The target is the DUF148 domain-containing protein from *Ascaris lumbricoides*.

Target sequence: MIESLNEAISQSSLSTEAKDAFNHLDEIASDQSQTFGDEMQKIASYMQSLPDETRQEMHEFAVNTIKSAIHNDN

Starting binder, a nanobody, numbered sequentially from its first residue: EVQLQASGGGLVQAGGSLRLSCAASGSISFSIRVAWYRQSPGKERELVAKSTLRRTFYADSVKGRFTISNDAAKNTVDLQMNSLKPEDTAVYYCNALLWVPDPSGDFFEDVWGQGTQVTVSS

Backbone model:
């Protein structure tokens, strides 16, 4: 299922670092001059550049958001 | 693996409305952005609308007439098309950049749905 992240991120207890990282993903996705391959490459490279702790925080947020979506799909 | 399915196309008179929906199936995933593209015969595929985490963009030719939105009740990302014109006739595709959490390592996929035909008669 596809869901908007914006409200969930804003209301979350994520660290400032994790919120900034999500904002940077949004900046990459907002660039209208890039190719599809460029977008994916930039996101992958950016995620690899993050501290392990920040990346793990974002991962857990994504997993928990997905679990909530599955649970509410009744 | 994730697949997208666009639906809601059809035949409509000029001035009419249609609502397209884009739903994901397969592995559970998380959209970073969703976009709607269209392609008319003999033309290149063009961006119609894009929704990212915080921003929304529209092609100039559809501004004020089309709206991309999240439909929580249907758990879809929709394109509401109003005031349709014959030049809006095209196959419409949804496209999403998805984040797929995985115990072995999260990954990102850029996924396209099968198209849905929109035909606007004058």
């Amino acid at each position: 299922m596809i869901e908007s992240l914006n409200e969930a991120i804003s209301q979350s207890s994520l660290s400032t670092e994790a919120k900034d990282a999500f904002n940077h993903l949004d900046e990459i996705a907002s660039d209208q001059s890039q190719t599809f391959g460029d977008e994916m490459q930039k996101i992958a490279s950016y995620m690899q550049s993050l501290p392990d702790e920040t990346r793990q925080e974002m991962h857990e947020f994504a997993v928990n958001t997905i679990k909530s979506a599955i649970h509410n799909d009744n | 693996e994730v697949q997208l399915q666009a639906s809601g196309g059809g035949l409509v008179q000029a001035g009419g409305s249609l609502r397209l929906s884009c739903a994901a199936s397969g592995s559970i995933s998380f959209s970073i952005r969703v976009a709607w593209y269209r392609q008319s015969p003999g033309k290149e595929r063009e961006l119609v609308a894009k929704s990212t985490l915080r921003r929304t963009f529209y092609a100039d030719s559809v501004k004020g007439r089309f709206t991309i939105s999240n439909d929580a009740a249907k758990n879809t990302v929709d394109l509401q098309m109003n005031s349709l014109k014959p030049e809006d006739t095209a196959v419409y595709y949804c496209n999403a950049l998805l984040w797929v959490p995985d115990p072995s390592g999260d990954f990102f996929e850029d996924v396209w749905g099968q198209g849905t035909q929109v035909t606007v008669s004058s």

The structures and effects described here are computed by a prediction model, not measured, and real binding may differ.

## Step 1: positions 53 and 108

Q: Rate Leu53Ile/Phe108Tyr, made on the starting design, as positive, negative, or null for affinity.

A: Null, most likely: the pair is predicted to bind about as well as the starting design, which stays the running best. Leu53, in CDR2, lies against target Leu5 and Asp26, and its backbone hydrogen-bonds to Asp26. Ile53 keeps all of this and adds Asn6. Phe108, in CDR3, rests on target Met40, Ile43 and Met47; Tyr108 keeps them and adds Ala44. Nearby, binder Pro101 trades target Val63 and Ile66 for His59. Both swaps are conservative, which probably explains the small effect.

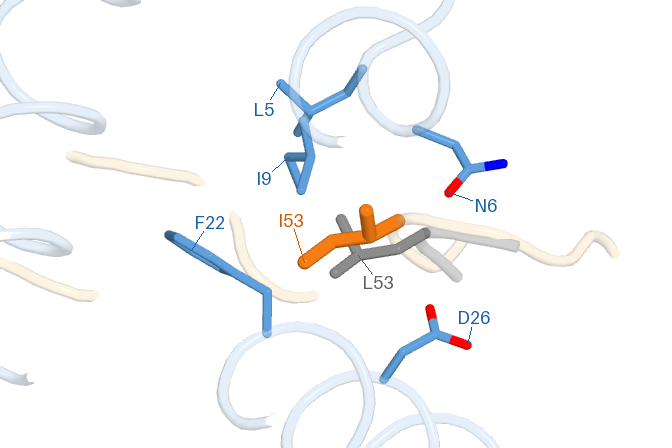
Close-up of Leu53Ile, with the old side chain in gray, the new one in orange and target residues including Leu5, Asn6 and Asp26 in blue. These views use one predicted model apiece and draw its polar contacts as dashes; the discussion ignores those that don't recur across predictions.

## Step 2: positions 54 and 109

Q: Real talk, is Arg54Tyr/Glu109Met bad news for binding?

A: No, good news: predicted binding rises, and both mutations carry forward into the running best. Arg54, in CDR2, hydrogen-bonds to target Asn23, touches Asp26 and bonds to Asp26 through its backbone. Tyr54 keeps those contacts and also lies against Asn6 and Asn23. Position 109, in CDR3, only grazes target Met40 before and after. The broad aromatic ring of Tyr54 may account for the wider contact, but the two mutations came together, so neither can claim the gain.

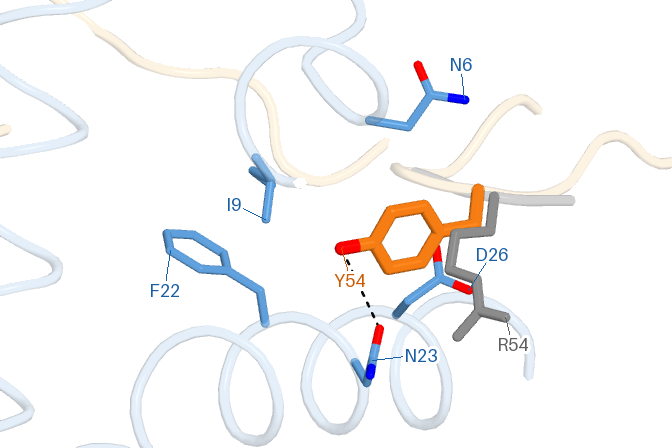
Close-up of Arg54Tyr, with target residues Asn6, Asn23 and Asp26 among those drawn.

## Step 3: position 29

Q: Characterise the effect of Ser29Ile on binding to the target.

A: Neutral: predicted binding is essentially unaltered, and Ser29 stays in the running best. This CDR1 residue makes only slight contact with target Ile66. Ile29 makes equally slight contact with Met1 instead, while neighbouring binder Ile28 shifts from target Ile66 to Ala69. A greasier side chain probably gains little here because it finds so little of the target to cover.

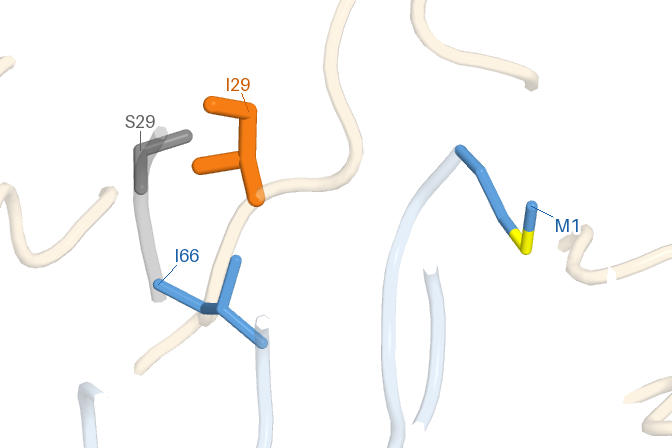
Close-up of Ser29Ile, with target residues Met1 and Ile66.

## Step 4: positions 53, 54 and 97

Q: Does the Leu53Val/Tyr54Trp/Leu97Gly variant hold on to the target more tightly?

A: Seemingly not; its predicted grip loosens, and the running best is unchanged. Val53 keeps the backbone hydrogen bond to target Asp26 but loses the side-chain contact with Leu5 and Asp26. Trp54 gains Ile9 yet loses the hydrogen bond to Asn23. In CDR3, Leu97 lies against target Glu39, Met40 and Ile43, whereas Gly97 only grazes Met40. The loss of greasy bulk at 53 and 97 is a likely factor, though the trio cannot be separated.

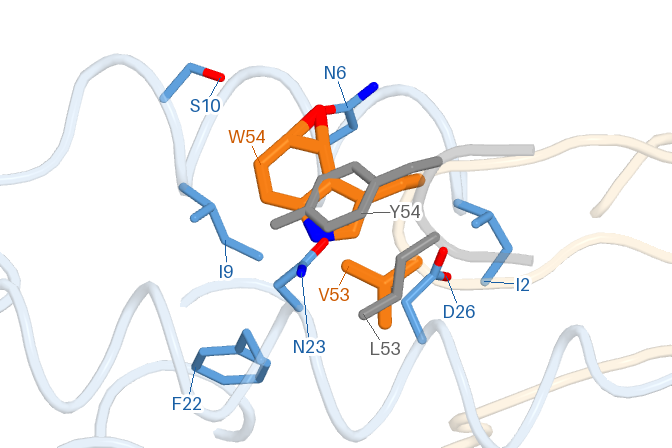
Close-up of Tyr54Trp and Leu53Val, with target residues Asn6, Ile9, Asn23 and Asp26 among those drawn.

## Step 5: position 55

Q: I'd welcome your opinion on whether Arg55Val pushes the affinity of the binder up or down.

A: Down, according to the prediction, so Arg55 stays. This CDR2 residue forms a salt bridge with target Asp26. Val55 merely skims Asp26 and Ser30, and binder Phe57 loses its contact with target Ser30 as well. The mutation stands alone here, so the drop belongs to it. The likely reason is charge: valine has none to offer the acidic Asp26.

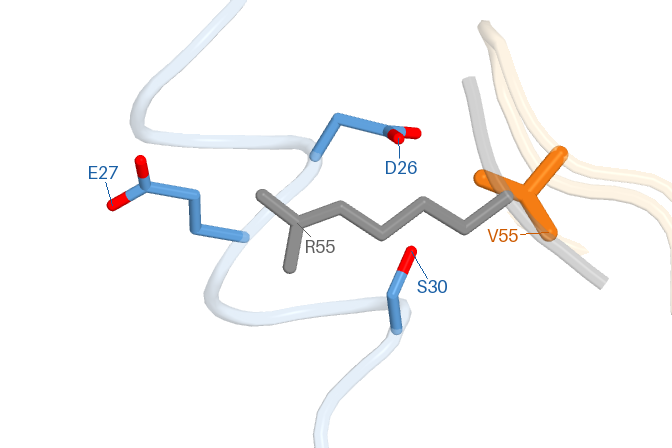
Close-up of Arg55Val, with target residues Asp26, Glu27 and Ser30.

## Step 6: position 31

Q: I hope you don't mind my asking, but does Ser31Asp reduce how well the binder holds onto the target?

A: No, the hold is predicted to be about the same, and Ser31 stays in the running best. In that design this CDR1 residue has only a light touch on target Ile2, and Asp31 has no lasting contact at all. Elsewhere, binder Pro101 gains target His59 and Phe108 gains Ala44, while Leu97 loses Ile43. The position probably matters little because it had so little contact to lose.

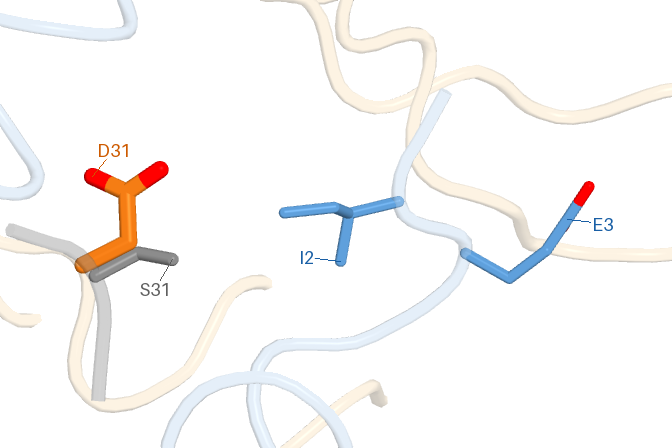
Close-up of Ser31Asp, with target residues Ile2 and Glu3.

## Step 7: position 29 again

Q: Rate Ser29Gly as positive, negative, or null for affinity.

A: Null, most likely: predicted affinity is level with the running best, which keeps Ser29. Like the serine, Gly29 only brushes target Ile66. Some contacts elsewhere drop out: binder Ile28 with target Ile66, Leu97 with Ile43, and Phe108 with Met40. Since neither a large greasy residue nor no side chain at all shifts the prediction, the side chain at 29 appears to contribute little.

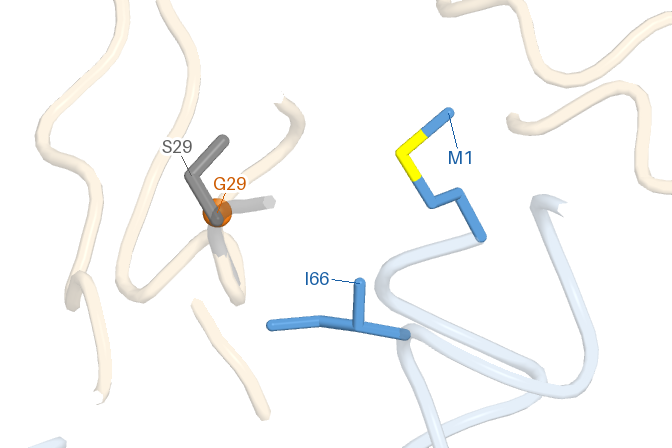
Close-up of Ser29Gly, with target residues Met1 and Ile66.

## Step 8: positions 30, 32 and 99

Q: Real talk, is Phe30Leu/Ile32Glu/Trp99Tyr bad news for binding?

A: Yes, predicted binding suffers badly, and none of the three is kept. In the running best, Phe30 of CDR1 lies against target Leu5, Ala62, Thr65 and Ile66. Ile32, also in CDR1, sits lightly near Leu25, Ala29 and Ile43. Trp99 of CDR3 covers Phe22, Met47, Met58, His59 and Ala62. The model cannot place the variant reliably, so its new contacts cannot be read. A charged glutamate beside greasy target residues is one plausible culprit, but the three mutations cannot be told apart.

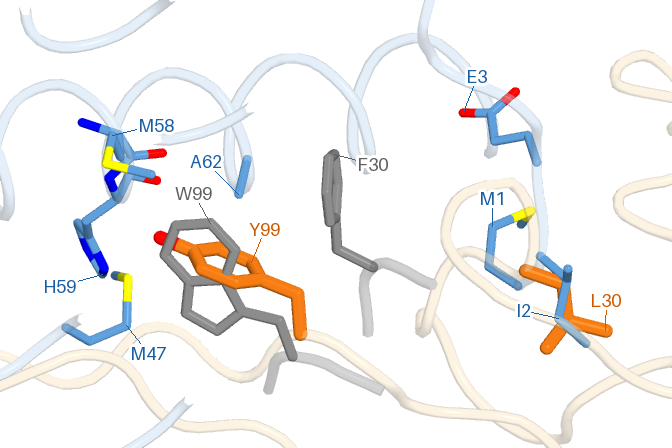
Close-up of Trp99Tyr and Phe30Leu, with the variant laid onto the earlier design's pose and target residues including Met47, Met58, His59 and Ala62.

## Step 9: positions 28 and 50

Q: Characterise the effect of Ile28Trp/Lys50Arg on binding to the target.

A: Neutral: binding is predicted to stay about where it was, and the running best keeps Ile28 and Lys50. Trp28, in CDR1, holds the contact with target Ile66 and adds Ile70. In CDR2, Lys50 hydrogen-bonds to the backbone of target Ala29; Arg50 does the same and adds a salt bridge with Glu39. On paper both residues gain something, and the contacts do not explain why the prediction fails to rise.

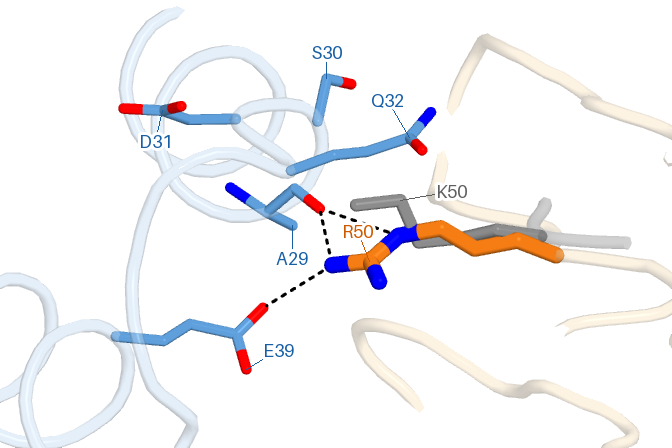
Close-up of Lys50Arg, with target residues Ala29 and Glu39 among those drawn.

## Step 10: position 53 alone

Q: Does the Leu53Gln variant hold on to the target more tightly?

A: Seemingly not; its predicted grip loosens, and Leu53 remains. Gln53 still touches target Leu5 and adds Asn6, but its side chain leaves Asp26. Its backbone bonds to both Asn6 and Asp26, one more partner than before. Farther off, binder Trp99 loses target Met47. So an extra hydrogen bond does not rescue the design, perhaps because a polar side chain suits the spot beside Leu5 less well than a greasy one.

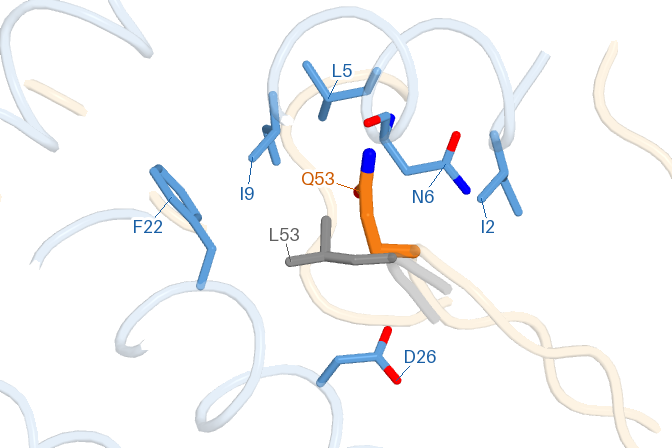
Close-up of Leu53Gln, with target residues Leu5, Asn6 and Asp26 among those drawn.

## Step 11: position 30 alone

Q: I'd welcome your opinion on whether Phe30Leu pushes the affinity of the binder up or down.

A: Up, by the model's estimate, and Leu30 joins the running best. It keeps all the target contacts of Phe30 (Leu5, Ala62, Thr65 and Ile66) and adds Glu3. Around it, binder Asn75 gains a hydrogen bond to target Asp73, and Pro101 gains Ala62. Trp99 gains Leu5 but gives up Met47 and His59. Leucine is smaller than phenylalanine yet still greasy, which probably lets it serve this patch while its neighbours resettle.

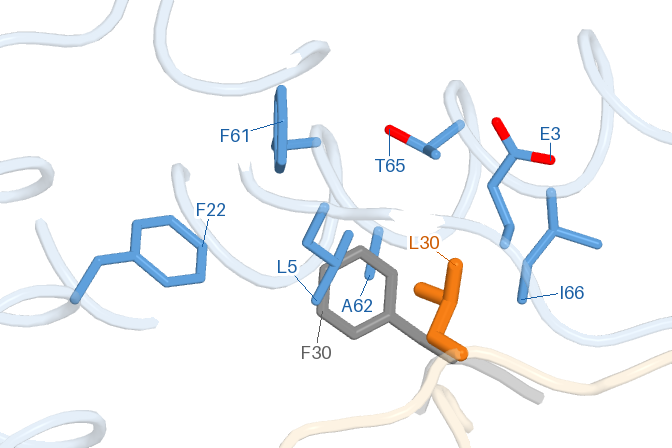
Close-up of Phe30Leu, with target residues Glu3, Leu5, Ala62, Thr65 and Ile66 among those drawn.

## Step 12: positions 97 and 103

Q: I hope you don't mind my asking, but does Leu97Arg/Pro103Phe reduce how well the binder holds onto the target?

A: Yes, the predicted hold is greatly reduced, and neither mutation is kept. Leu97 lies against target Glu39 and Met40. Arg97 forms a salt bridge with Glu39 and reaches Phe36, but leaves Met40. Position 103, also in CDR3, goes from a faint touch on target His59 to nothing lasting. Binder Arg33, Leu30 and Leu53 each lose a contact too. The new salt bridge apparently does not repay the lost greasy contact, though the share of each mutation is unknown.

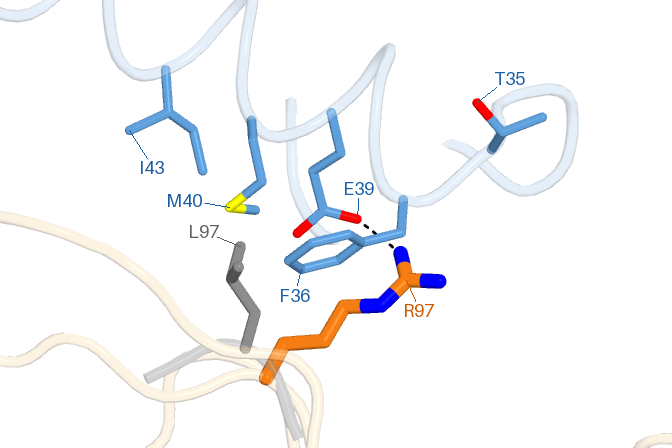
Close-up of Leu97Arg, with target residues Phe36, Glu39 and Met40 among those drawn.

## Step 13: positions 28 and 110

Q: Rate Ile28Leu/Asp110Ser as positive, negative, or null for affinity.

A: Null, most likely: the prediction barely moves, and the running best keeps Ile28 and Asp110. Leu28 swaps target Ile66 for Ile70, one greasy partner for another. Asp110, in CDR3, sits uncomfortably near target Glu39, since both are negative. Ser110 removes that clash of charge and lightly touches Phe36 and Met40. The expected relief does not show up as a gain, so the repulsion may be weak.

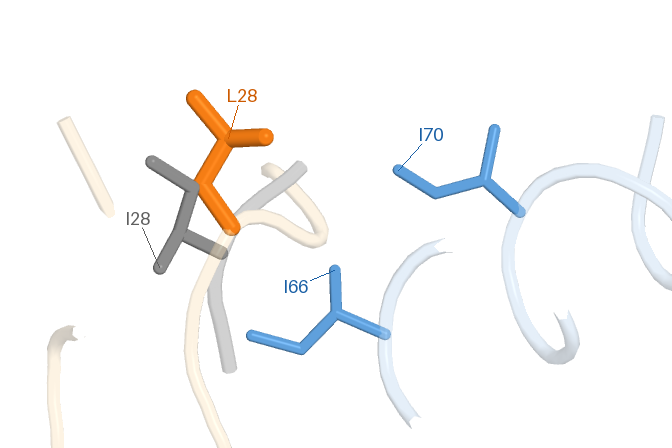
Close-up of Ile28Leu, with target residues Ile66 and Ile70.

## Step 14: positions 53, 54 and 108

Q: Real talk, is Leu53Phe/Tyr54Met/Phe108Ile bad news for binding?

A: Yes, binding is predicted to suffer heavily, and all three are dropped. Yet Phe53 keeps target Leu5, Phe22 and Asp26, and Met54 keeps Asn6, Asn23 and Asp26, each with its backbone bond to Asp26. Ile108 holds Ile43 but loses Met47, perhaps because it is smaller than phenylalanine. Binder Ala24 also loses target Met1 and Ile2, and Leu30 loses Glu3. These changes look too modest to explain so large a fall.

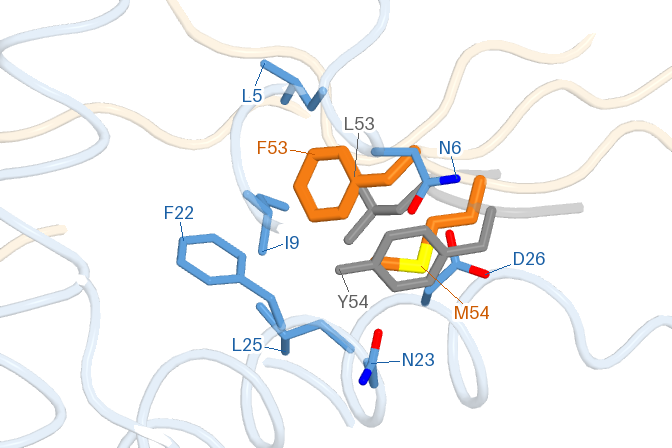
Close-up of Leu53Phe and Tyr54Met, with target residues Leu5, Asn6, Phe22, Asn23 and Asp26 among those drawn.

## Step 15: positions 55 and 97

Q: Characterise the effect of Arg55Lys/Leu97Ser on binding to the target.

A: Unfavourable: predicted binding suffers, and the running best keeps Arg55 and Leu97. Lys55 preserves the salt bridge with target Asp26. Ser97 hydrogen-bonds to Glu39 and still touches Met40. Binder Ser31 even gains hydrogen bonds to target Glu3, while Asn75 loses its bond to Asp73. The smaller, polar serine probably covers the greasy surface less well than leucine, but the pair was not tested apart.

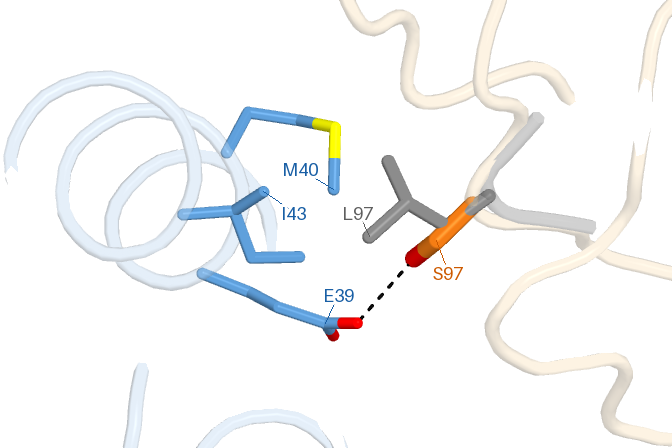
Close-up of Leu97Ser, with target residues Glu39, Met40 and Ile43.

## Step 16: positions 53, 57 and 100

Q: Does the Leu53Ile/Phe57Tyr/Val100Ile variant hold on to the target more tightly?

A: Seemingly yes, the model predicts, and all three mutations carry forward. Ile53 keeps target Leu5, Asp26 and the backbone bond to Asp26, but loses Phe22. In CDR2, Phe57 lies against target Ser30 and Gln32; Tyr57 gives up Gln32 and gains a hydrogen bond to Ser30. Position 100, in CDR3, has no lasting target contact either way. Tyrosine's added hydroxyl is a plausible source of the gain, though the trio cannot be split.

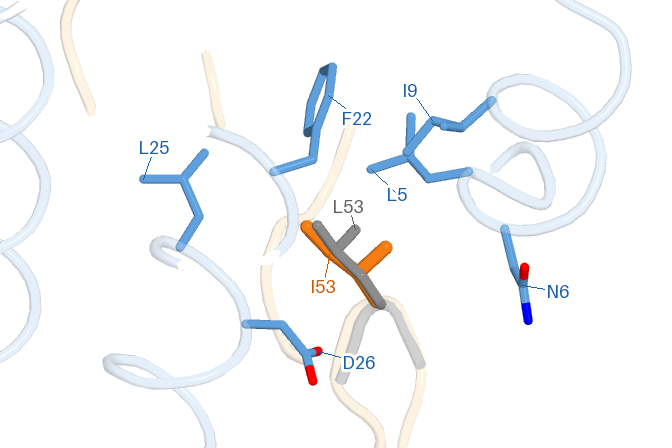
Close-up of Leu53Ile, with target residues Leu5, Phe22 and Asp26 among those drawn.

## What this target wants from a binder

The last running best is the best design overall, predicted to bind far better than the start. It carries Phe30Leu, Leu53Ile, Arg54Tyr, Phe57Tyr, Val100Ile and Glu109Met.

Final binder sequence: EVQLQASGGGLVQAGGSLRLSCAASGSISLSIRVAWYRQSPGKERELVAKSTIYRTYYADSVKGRFTISNDAAKNTVDLQMNSLKPEDTAVYYCNALLWIPDPSGDFFMDVWGQGTQVTVSS

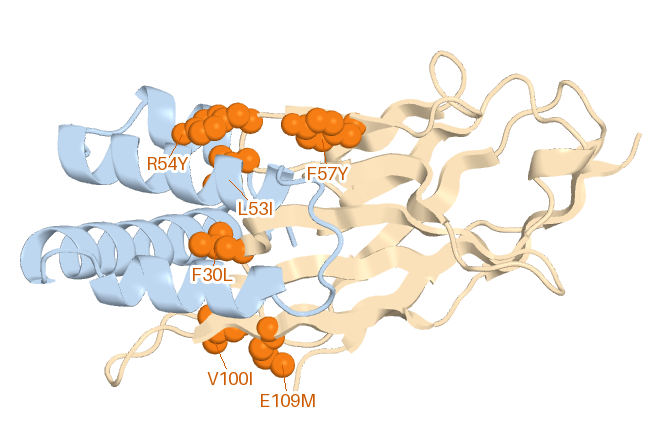
The whole final complex, with the target in pale blue, the binder in pale orange and the side chains that differ from the start as orange spheres.

The predictions favor greasy side chains over the target's greasy helix surface. Position 30 does better with leucine than phenylalanine. Position 53 accepts leucine or isoleucine, while glutamine alone costs binding. Position 97 is best left as leucine: glycine, arginine and serine all appear in losing sets, though never alone. Trp99 and Phe108 cover much of the same surface. Tyrosine at 108 looks tolerable, while the changes Trp99Tyr and Phe108Ile were seen only in sets that failed badly.

Around target Asp26, the predictions favor a positive charge at 55, where valine loses the salt bridge and binding drops. Lysine keeps that bridge, but its own effect is unresolved. Tyrosine at 54 and 57 fits the polar stretch formed by Asn23, Asp26 and Ser30, with the caution that each arrived alongside other mutations. Arg33, never varied, pairs with target Glu39.

Positions 28, 29 and 31 are forgiving and offer little predicted gain. The main things to avoid are trading greasy cover at 97 for polarity or charge, removing the positive charge at 55, and, more tentatively, placing a negative charge at 32.